Researcher: What is the target, and where does the binder sit on it?

Modeller: The target is a DUF4288 domain-containing protein from Bacillales. The site is mostly helical, with an intervening loop, and mixes hydrophobic side chains with charged and polar ones. All structures and mutation effects here come from computational prediction, not measurement.

Researcher: The target sequence is: MKFYYEFRENEYYALVVVSVEDNDLYTKSHVKAAELYLECVGGESVAGILEEAHPILITEELAFLRVAQDKSAHDICVGDLLKQFQASTDVVLLIDGSLL

The starting design, a 90-residue minibinder, is: SALNLISREKALYGLRYILRLIERLIEEKGEEGDNMSWDEFYAVLREVVPEEEPEDEEERQALEALRVAIAAAGDDIEKVWDALIEMVEN

The two are predicted to dock like this:
Amino acid sequence: MKFYYEFRENEYYALVVVSVEDNDLYTKSHVKAAELYLECVGGESVAGILEEAHPILITEELAFLRVAQDKSAHDICVGDLLKQFQASTDVVLLIDGSLL
Amino acid sequence: SALNLISREKALYGLRYILRLIERLIEEKGEEGDNMSWDEFYAVLREVVPEEEPEDEEERQALEALRVAIAAAGDDIEKVWDALIEMVEN
């Protein structure tokens, strides 16, 4: 089951998607998202990232809209973007522009 | 405002409609759907959305919000995105 998290209020913005096994792990999905944030974006620890600000759970539809609004999204066809988006899990979808 | 809060659910439905339309076009068109540009997709969206007549009144009202956004955007799909995001976030 996939969950989409925005880190809107941390030092660096990120949008992540994580998969967890059904049912038992909904409450753990934000921790997995923070682990991915630590690995790919940065920070001192998972606890520190989560204490700084709460990641925001969003819908798949809103996550796709965020991706589709990115300036680089229009460099590829609509079908390719959607396929890449739907195939993505356990990755950072968008990262703060200052880190690029 | 209170109108913007009520519109949030309609904007989210409009986004879901767009996503499902893209999925349908990819499935129905094969390679043509895979190679569709954003301009081509927007032309299809502008043609199909006015013709949709969902039976559910809530779906109908949500689609109406999308129609208003498309009408205001003209030829620029990014203005549709901006309008829908504003409705969702405010």

Each mutant is compared with the parent sequence, meaning the best design so far. Does D34R, in the binder's second helix, push affinity up or down?

Modeller: Up, in the prediction. Binder Asp34 forms a salt bridge with target Lys83. Arginine pairs with target Asp80 instead, rests against Gly79 and Asp80, and makes a backbone hydrogen bond with Gly79. Removing a negative charge near Asp80 may be part of the benefit. D34R is carried forward.

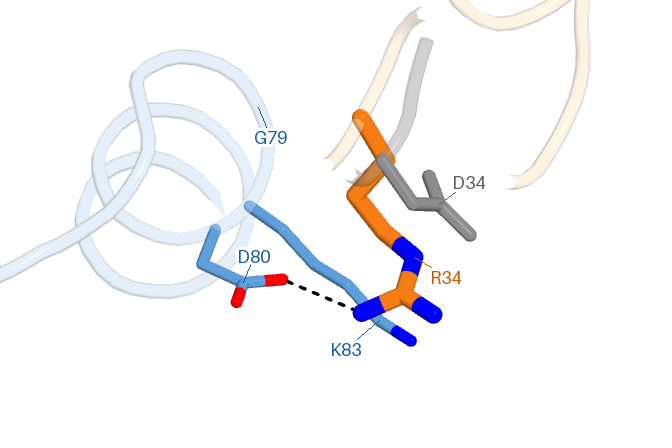
D34R beside target Gly79, Asp80 and Lys83, with the old side chain gray, the new one orange and target residues blue. These views use one predicted model apiece and draw its polar contacts as dashes; only those that persist from model to model count as bonds in the text.

Researcher: Does the R16E mutant, in the first helix, lose affinity for the target?

Modeller: Yes, a great deal of predicted affinity is lost. Binder Arg16 lies against target Glu61 and forms a salt bridge with it. The mutant has no reliable modelled placement, but a likely explanation is repulsion between the two glutamates.

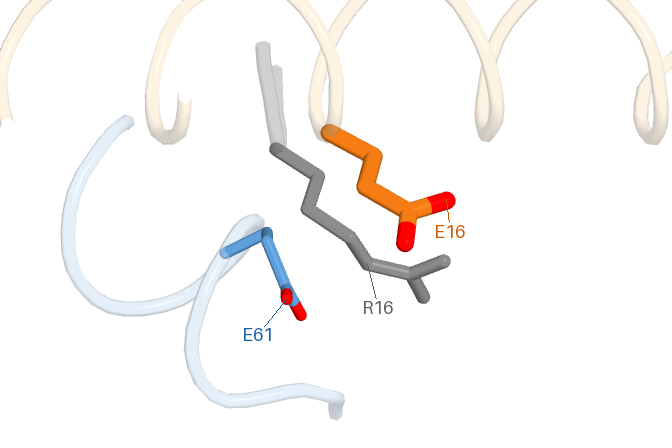
R16E beside target Glu61.

Researcher: Does W38M, in the third helix, bind less well than the parent sequence?

Modeller: Yes, it is predicted to bind far less well. Binder Trp38 nestles against target Phe64, Ala68, Val78 and Leu81. With methionine, the arrangement of the complex becomes uncertain. A slimmer, flexible chain probably cannot cover this hydrophobic patch as the broad ring does.

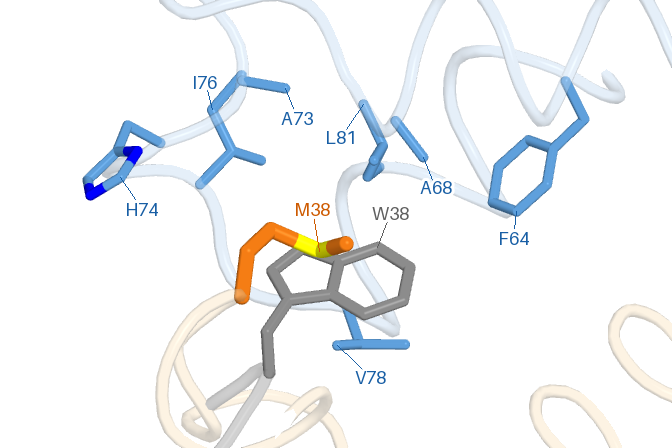
W38M with target Phe64, His74, Val78, Leu81 and their neighbours.

Researcher: Suppose I claim that D82G, in the fifth helix, binds about as well as the parent sequence. True or false?

Modeller: False; the mutant is predicted to bind worse. Binder Asp82 only grazes target Gln69, as does glycine. Elsewhere, binder Val88 loses contact with target Leu62, and binder Glu89 comes near the like-charged target Glu6. Glycine may loosen the helix that carries both binder residues.

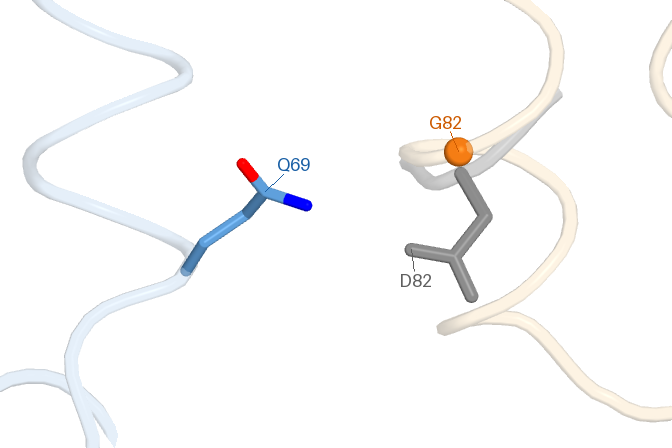
D82G beside target Gln69.

Researcher: I'd welcome your opinion on whether W38K moves affinity up or down.

Modeller: Sharply down, by the prediction. The ring that meets target Phe64, Ala68, Val78 and Leu81 is gone, and no trustworthy binding geometry emerges. Burying a charge is costly, so lysine presumably suits this nonpolar patch poorly.

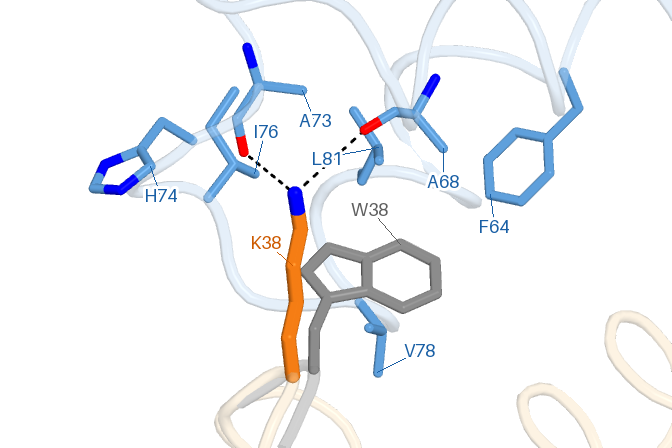
W38K with target Phe64, His74, Val78, Leu81 and their neighbours.

Researcher: Does the R34M mutant lose affinity?

Modeller: No, predicted affinity is about preserved. Methionine gives up the salt bridge to target Asp80 but keeps the backbone hydrogen bond with Gly79, and lies along Gly79, Asp80 and Lys83. A positive charge therefore seems dispensable here. The parent sequence keeps Arg34.

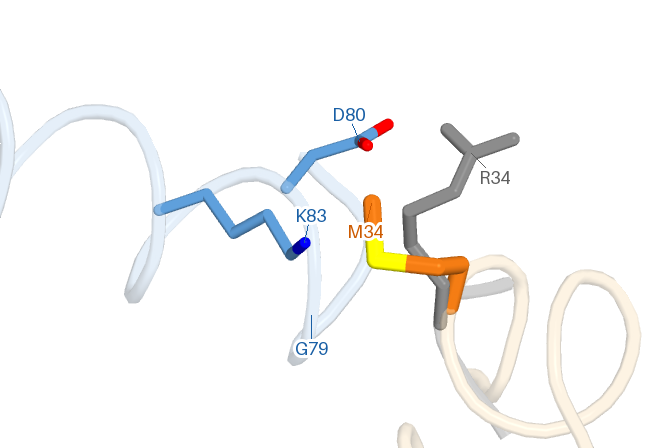
R34M beside target Gly79, Asp80 and Lys83.

Researcher: Does L84W, in the fifth helix, bind less well than the parent sequence?

Modeller: Yes, far less well, as modelled. Binder Leu84 makes only glancing contact with target Leu65, and the mutant cannot be placed with confidence. Tryptophan may be too bulky for the space, though the contacts do not establish that.

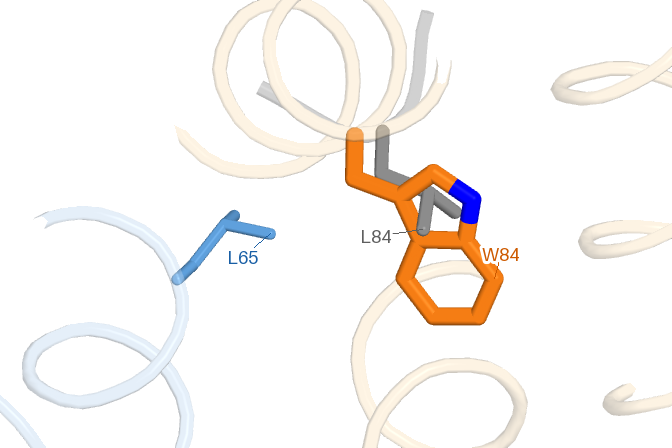
L84W beside target Leu65.

Researcher: True or false: E78Q, also in the fifth helix, leaves binding about the same.

Modeller: True, according to the prediction. Binder Glu78 hydrogen-bonds to target His74, and glutamine keeps that bond while also leaning on the histidine. Binder Trp38 loses touch with target Ala68. A neutral polar group appears to serve as well as the acid, and the mutation is not carried forward.

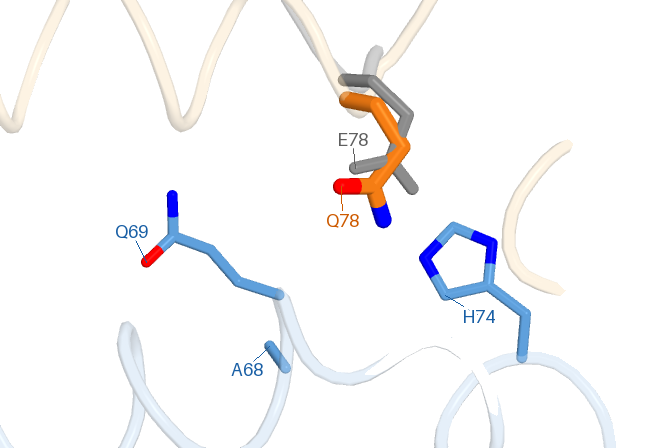
E78Q with target Ala68, Gln69 and His74.

Researcher: Which way does E89T, near the end of that helix, push affinity?

Modeller: Down, in the prediction. Binder Glu89 forms salt bridges with target Arg8 and Arg66. The mutant's position on the target is uncertain, but short, neutral threonine cannot supply that charge pairing, which plausibly explains the loss.

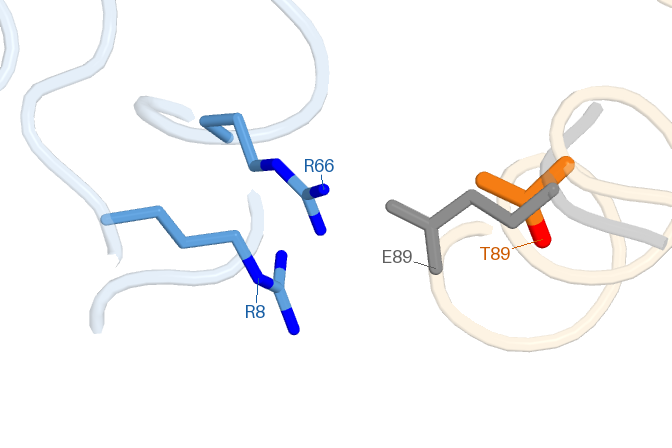
E89T beside target Arg8 and Arg66.

Researcher: Does N35G, in the second helix, cost any affinity?

Modeller: No, computed affinity is roughly unchanged. Binder Asn35 only brushes target Cys77 and Asp80, and glycine still brushes Cys77. Binder Arg34 loses its backbone bond to target Gly79 and some packing, while binder Met36 gains contact with target Val78, and binder Trp38 and Tyr42 with target His74. These shifts may cancel out. Asn35 stays.

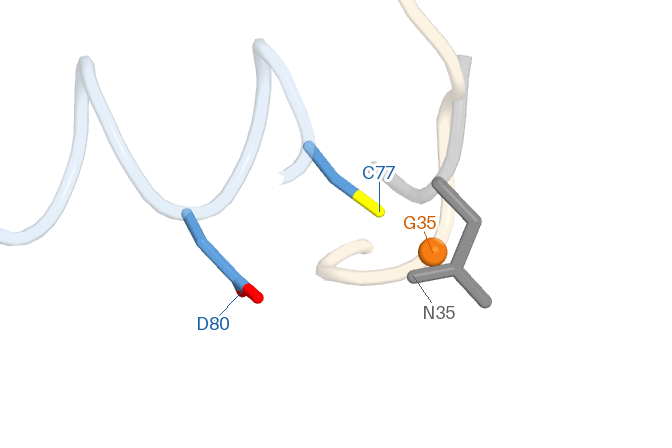
N35G beside target Cys77 and Asp80.

Researcher: Does E53D, in a binder loop, bind less well than the parent sequence?

Modeller: No, it is expected to bind about as well. Neither residue makes a lasting contact with the target, and the mutation shortens the side chain without altering its charge. The parent sequence is retained.

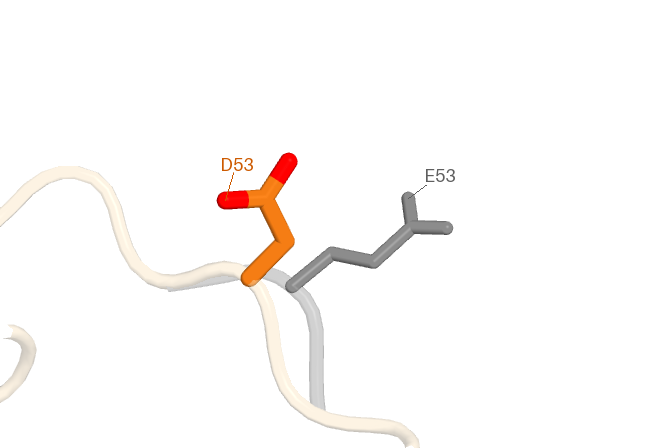
E53D, with no target residue close enough to be drawn.

Researcher: My claim is that L19M, in the first helix, binds about as well as the parent sequence. True or false?

Modeller: False; the mutant is predicted to bind far better. Binder Leu19 touches target Glu61 and Phe64. Methionine keeps both and also reaches Glu60, Leu82 and Phe85, suggesting that its longer, unbranched chain follows this surface more closely. Binder Trp38 also shifts, trading target Phe64 and Ala68 for contact with His74 and a hydrogen bond to the Ala73 backbone. L19M joins D34R in the parent sequence.

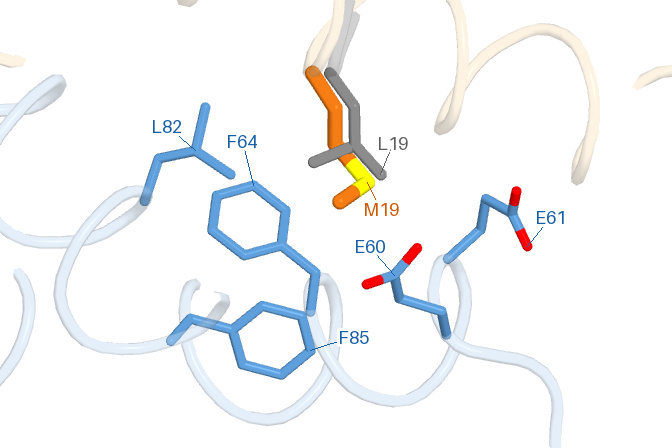
L19M among target Glu60, Glu61, Phe64, Leu82 and Phe85.

Researcher: Would you expect I85N, in the fifth helix, to raise or lower affinity?

Modeller: Raise it, and the predicted gain is large. Binder Ile85 rests on target Leu65 and Gln69. Asparagine keeps the Gln69 contact and hydrogen-bonds to target Arg66, so an amide seems a better match for these polar neighbours. Binder Leu12 also meets target Leu62, and binder Trp81 hydrogen-bonds to target His74, although binder Ile22 leaves target Phe64 and Trp38 loses its bond to target Ala73. I85N is carried forward.

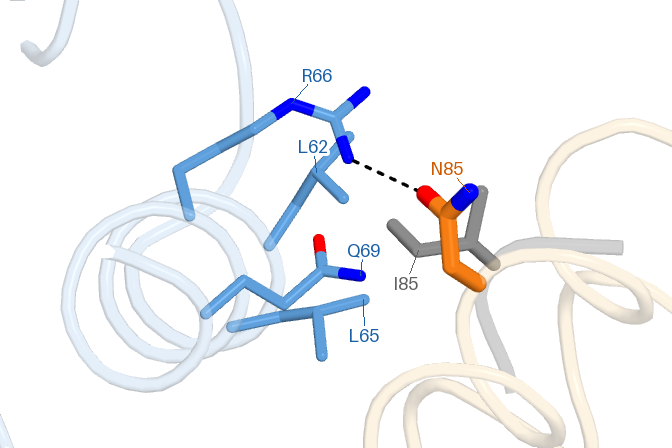
I85N with target Leu62, Leu65, Arg66 and Gln69.

Researcher: Does the L84V mutant lose affinity?

Modeller: Yes, the predicted loss is large. Leucine and valine both merely skim target Leu65, but contacts shift elsewhere. Binder Trp38 and Trp81 lose their interactions with target His74, and binder Leu12 leaves target Leu62, while binder Glu78 and Asn85 gain contacts with target His74 and Leu65, respectively. Since both larger and smaller replacements fare badly, Leu84 may help hold the binder's helices in position.

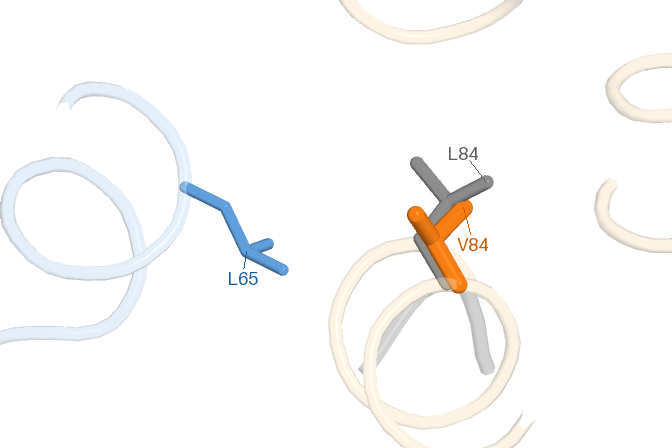
L84V beside target Leu65.

Researcher: Does R16N bind less well than the parent sequence?

Modeller: No, about as well, as modelled. Asparagine still lies against target Glu61, without the salt bridge. Taken with R16E, which has an earlier parent sequence, this suggests that avoiding a negative charge matters more than supplying a positive one. Arg16 stays.

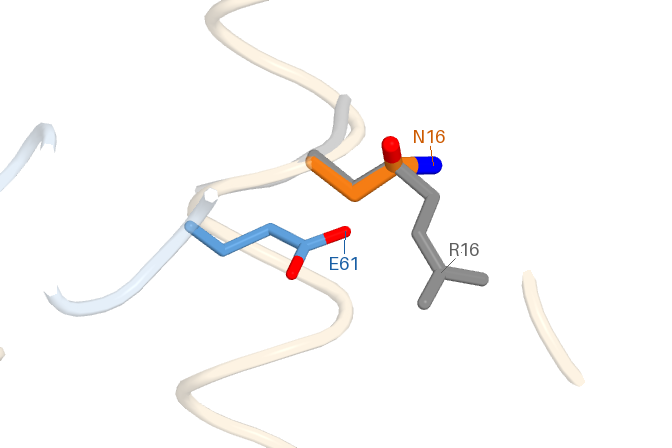
R16N beside target Glu61.

Researcher: True or false: the M19W mutant and the parent sequence bind about equally.

Modeller: False; predicted binding is far worse. Tryptophan retains methionine's contacts with target Glu60, Phe64, Leu82 and Phe85 but loses Glu61. Binder Ile26 also comes away from target Gly79 and Lys83, so the rigid ring may be wedging the first helix outward.

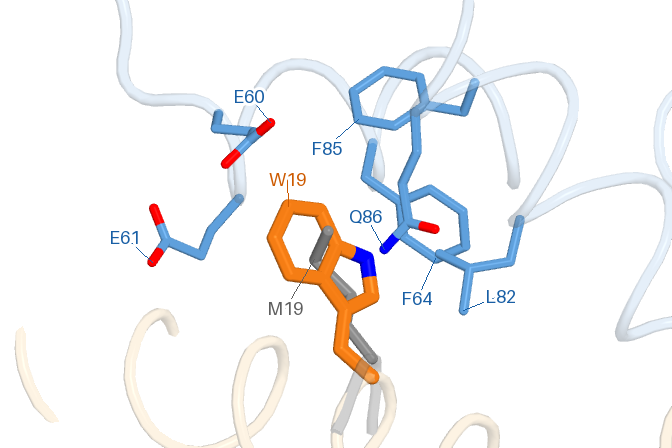
M19W among target Glu60, Glu61, Phe64, Leu82, Phe85 and Gln86.

Researcher: Does F41N, in the third helix, send affinity up or down?

Modeller: Far down, in the prediction. Binder Phe41 and its replacement both touch target Val78, but a small polar amide is probably a poor partner for that hydrophobic side chain. Binder Trp38 and Trp81 also lose their hold on target His74, although binder Asn85 gains contact with target Leu65.

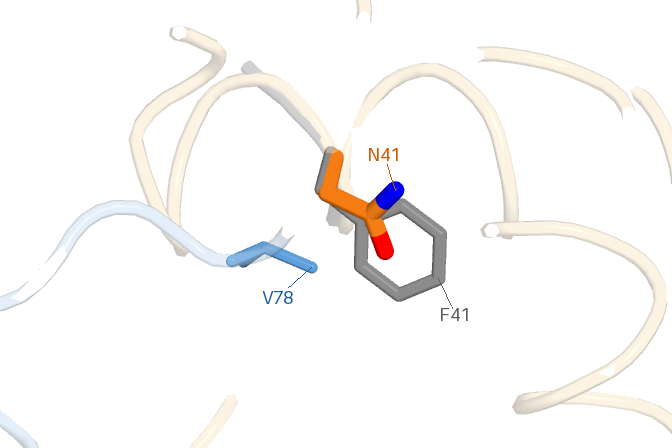
F41N beside target Val78.

Researcher: Is affinity lost with M19Y?

Modeller: Yes, computed affinity falls steeply. Tyrosine keeps all of methionine's partners and adds hydrogen bonds to target Glu60 and Gln86, so its own contacts do not explain the result. Others come and go, with binder Leu12 leaving target Leu62 and binder Trp81 losing its bond to target His74. As with tryptophan, accommodating a ring may disturb the wider fit.

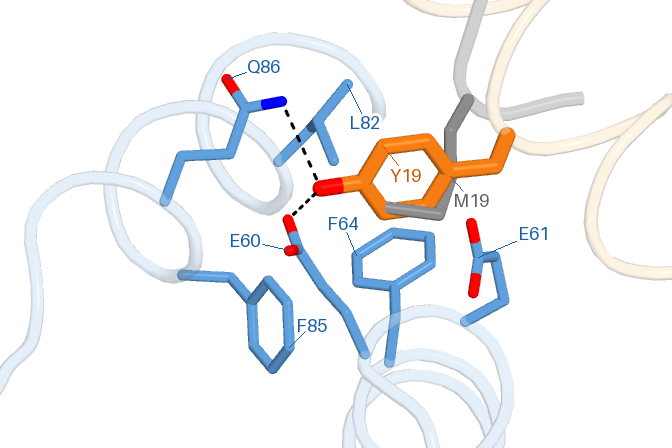
M19Y among target Glu60, Glu61, Phe64, Leu82, Phe85 and Gln86.

Researcher: Does R34Y bind less well than the parent sequence?

Modeller: No, it is predicted to bind about as well. Tyrosine keeps the backbone bond with target Gly79, replaces the Asp80 salt bridge with a hydrogen bond, and spreads over Cys77, Gly79, Asp80 and Lys83. Binder Met36 gains contact with the target, while binder Ile26 and Trp81 lose some. Position 34 again appears tolerant, and arginine stays.

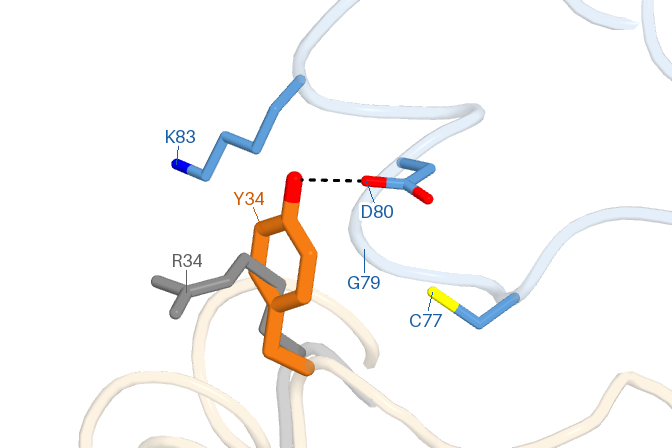
R34Y beside target Cys77, Gly79, Asp80 and Lys83.

Researcher: Which design is best overall?

Modeller: The one carrying D34R, L19M and I85N. It is predicted to bind far better than the start, with a confidently modelled interface. Its sequence is: SALNLISREKALYGLRYIMRLIERLIEEKGEEGRNMSWDEFYAVLREVVPEEEPEDEEERQALEALRVAIAAAGDDIEKVWDALNEMVEN

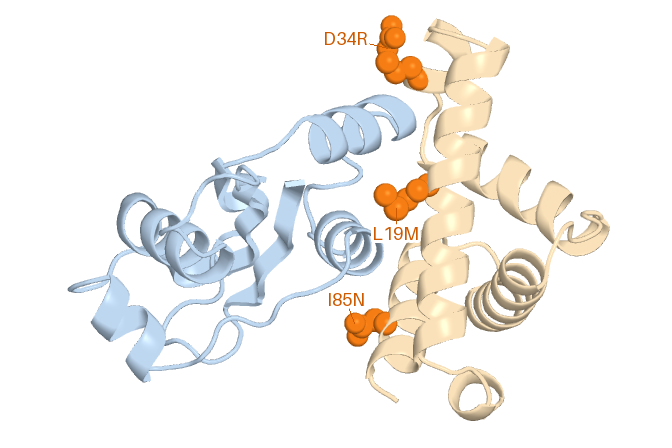
The whole final complex, with the target pale blue, the binder pale orange and side chains that differ from the start as orange spheres.

Researcher: What does this target want from a binder?

Modeller: The predictions favor a closely fitted hydrophobic centre. That means flexible methionine at binder position 19 against target Phe64, Leu82 and Phe85, tryptophan at 38 against target His74, Val78 and Leu81, and phenylalanine at 41 against target Val78. Around it, they favor asparagine at binder position 85 for target Arg66, and glutamate at 89 for target Arg8 and Arg66. Binder position 34 accepts arginine, methionine or tyrosine, 16 accepts arginine or asparagine, and 78 accepts glutamate or glutamine.

On the binder, the predictions argue against acids at 16 and 34, near target Glu61 and Asp80, against large rings at 19, and against giving up the rings at 38 and 41. They also favor keeping leucine at 84 and avoiding glycine at 82, even though both positions hardly touch the target.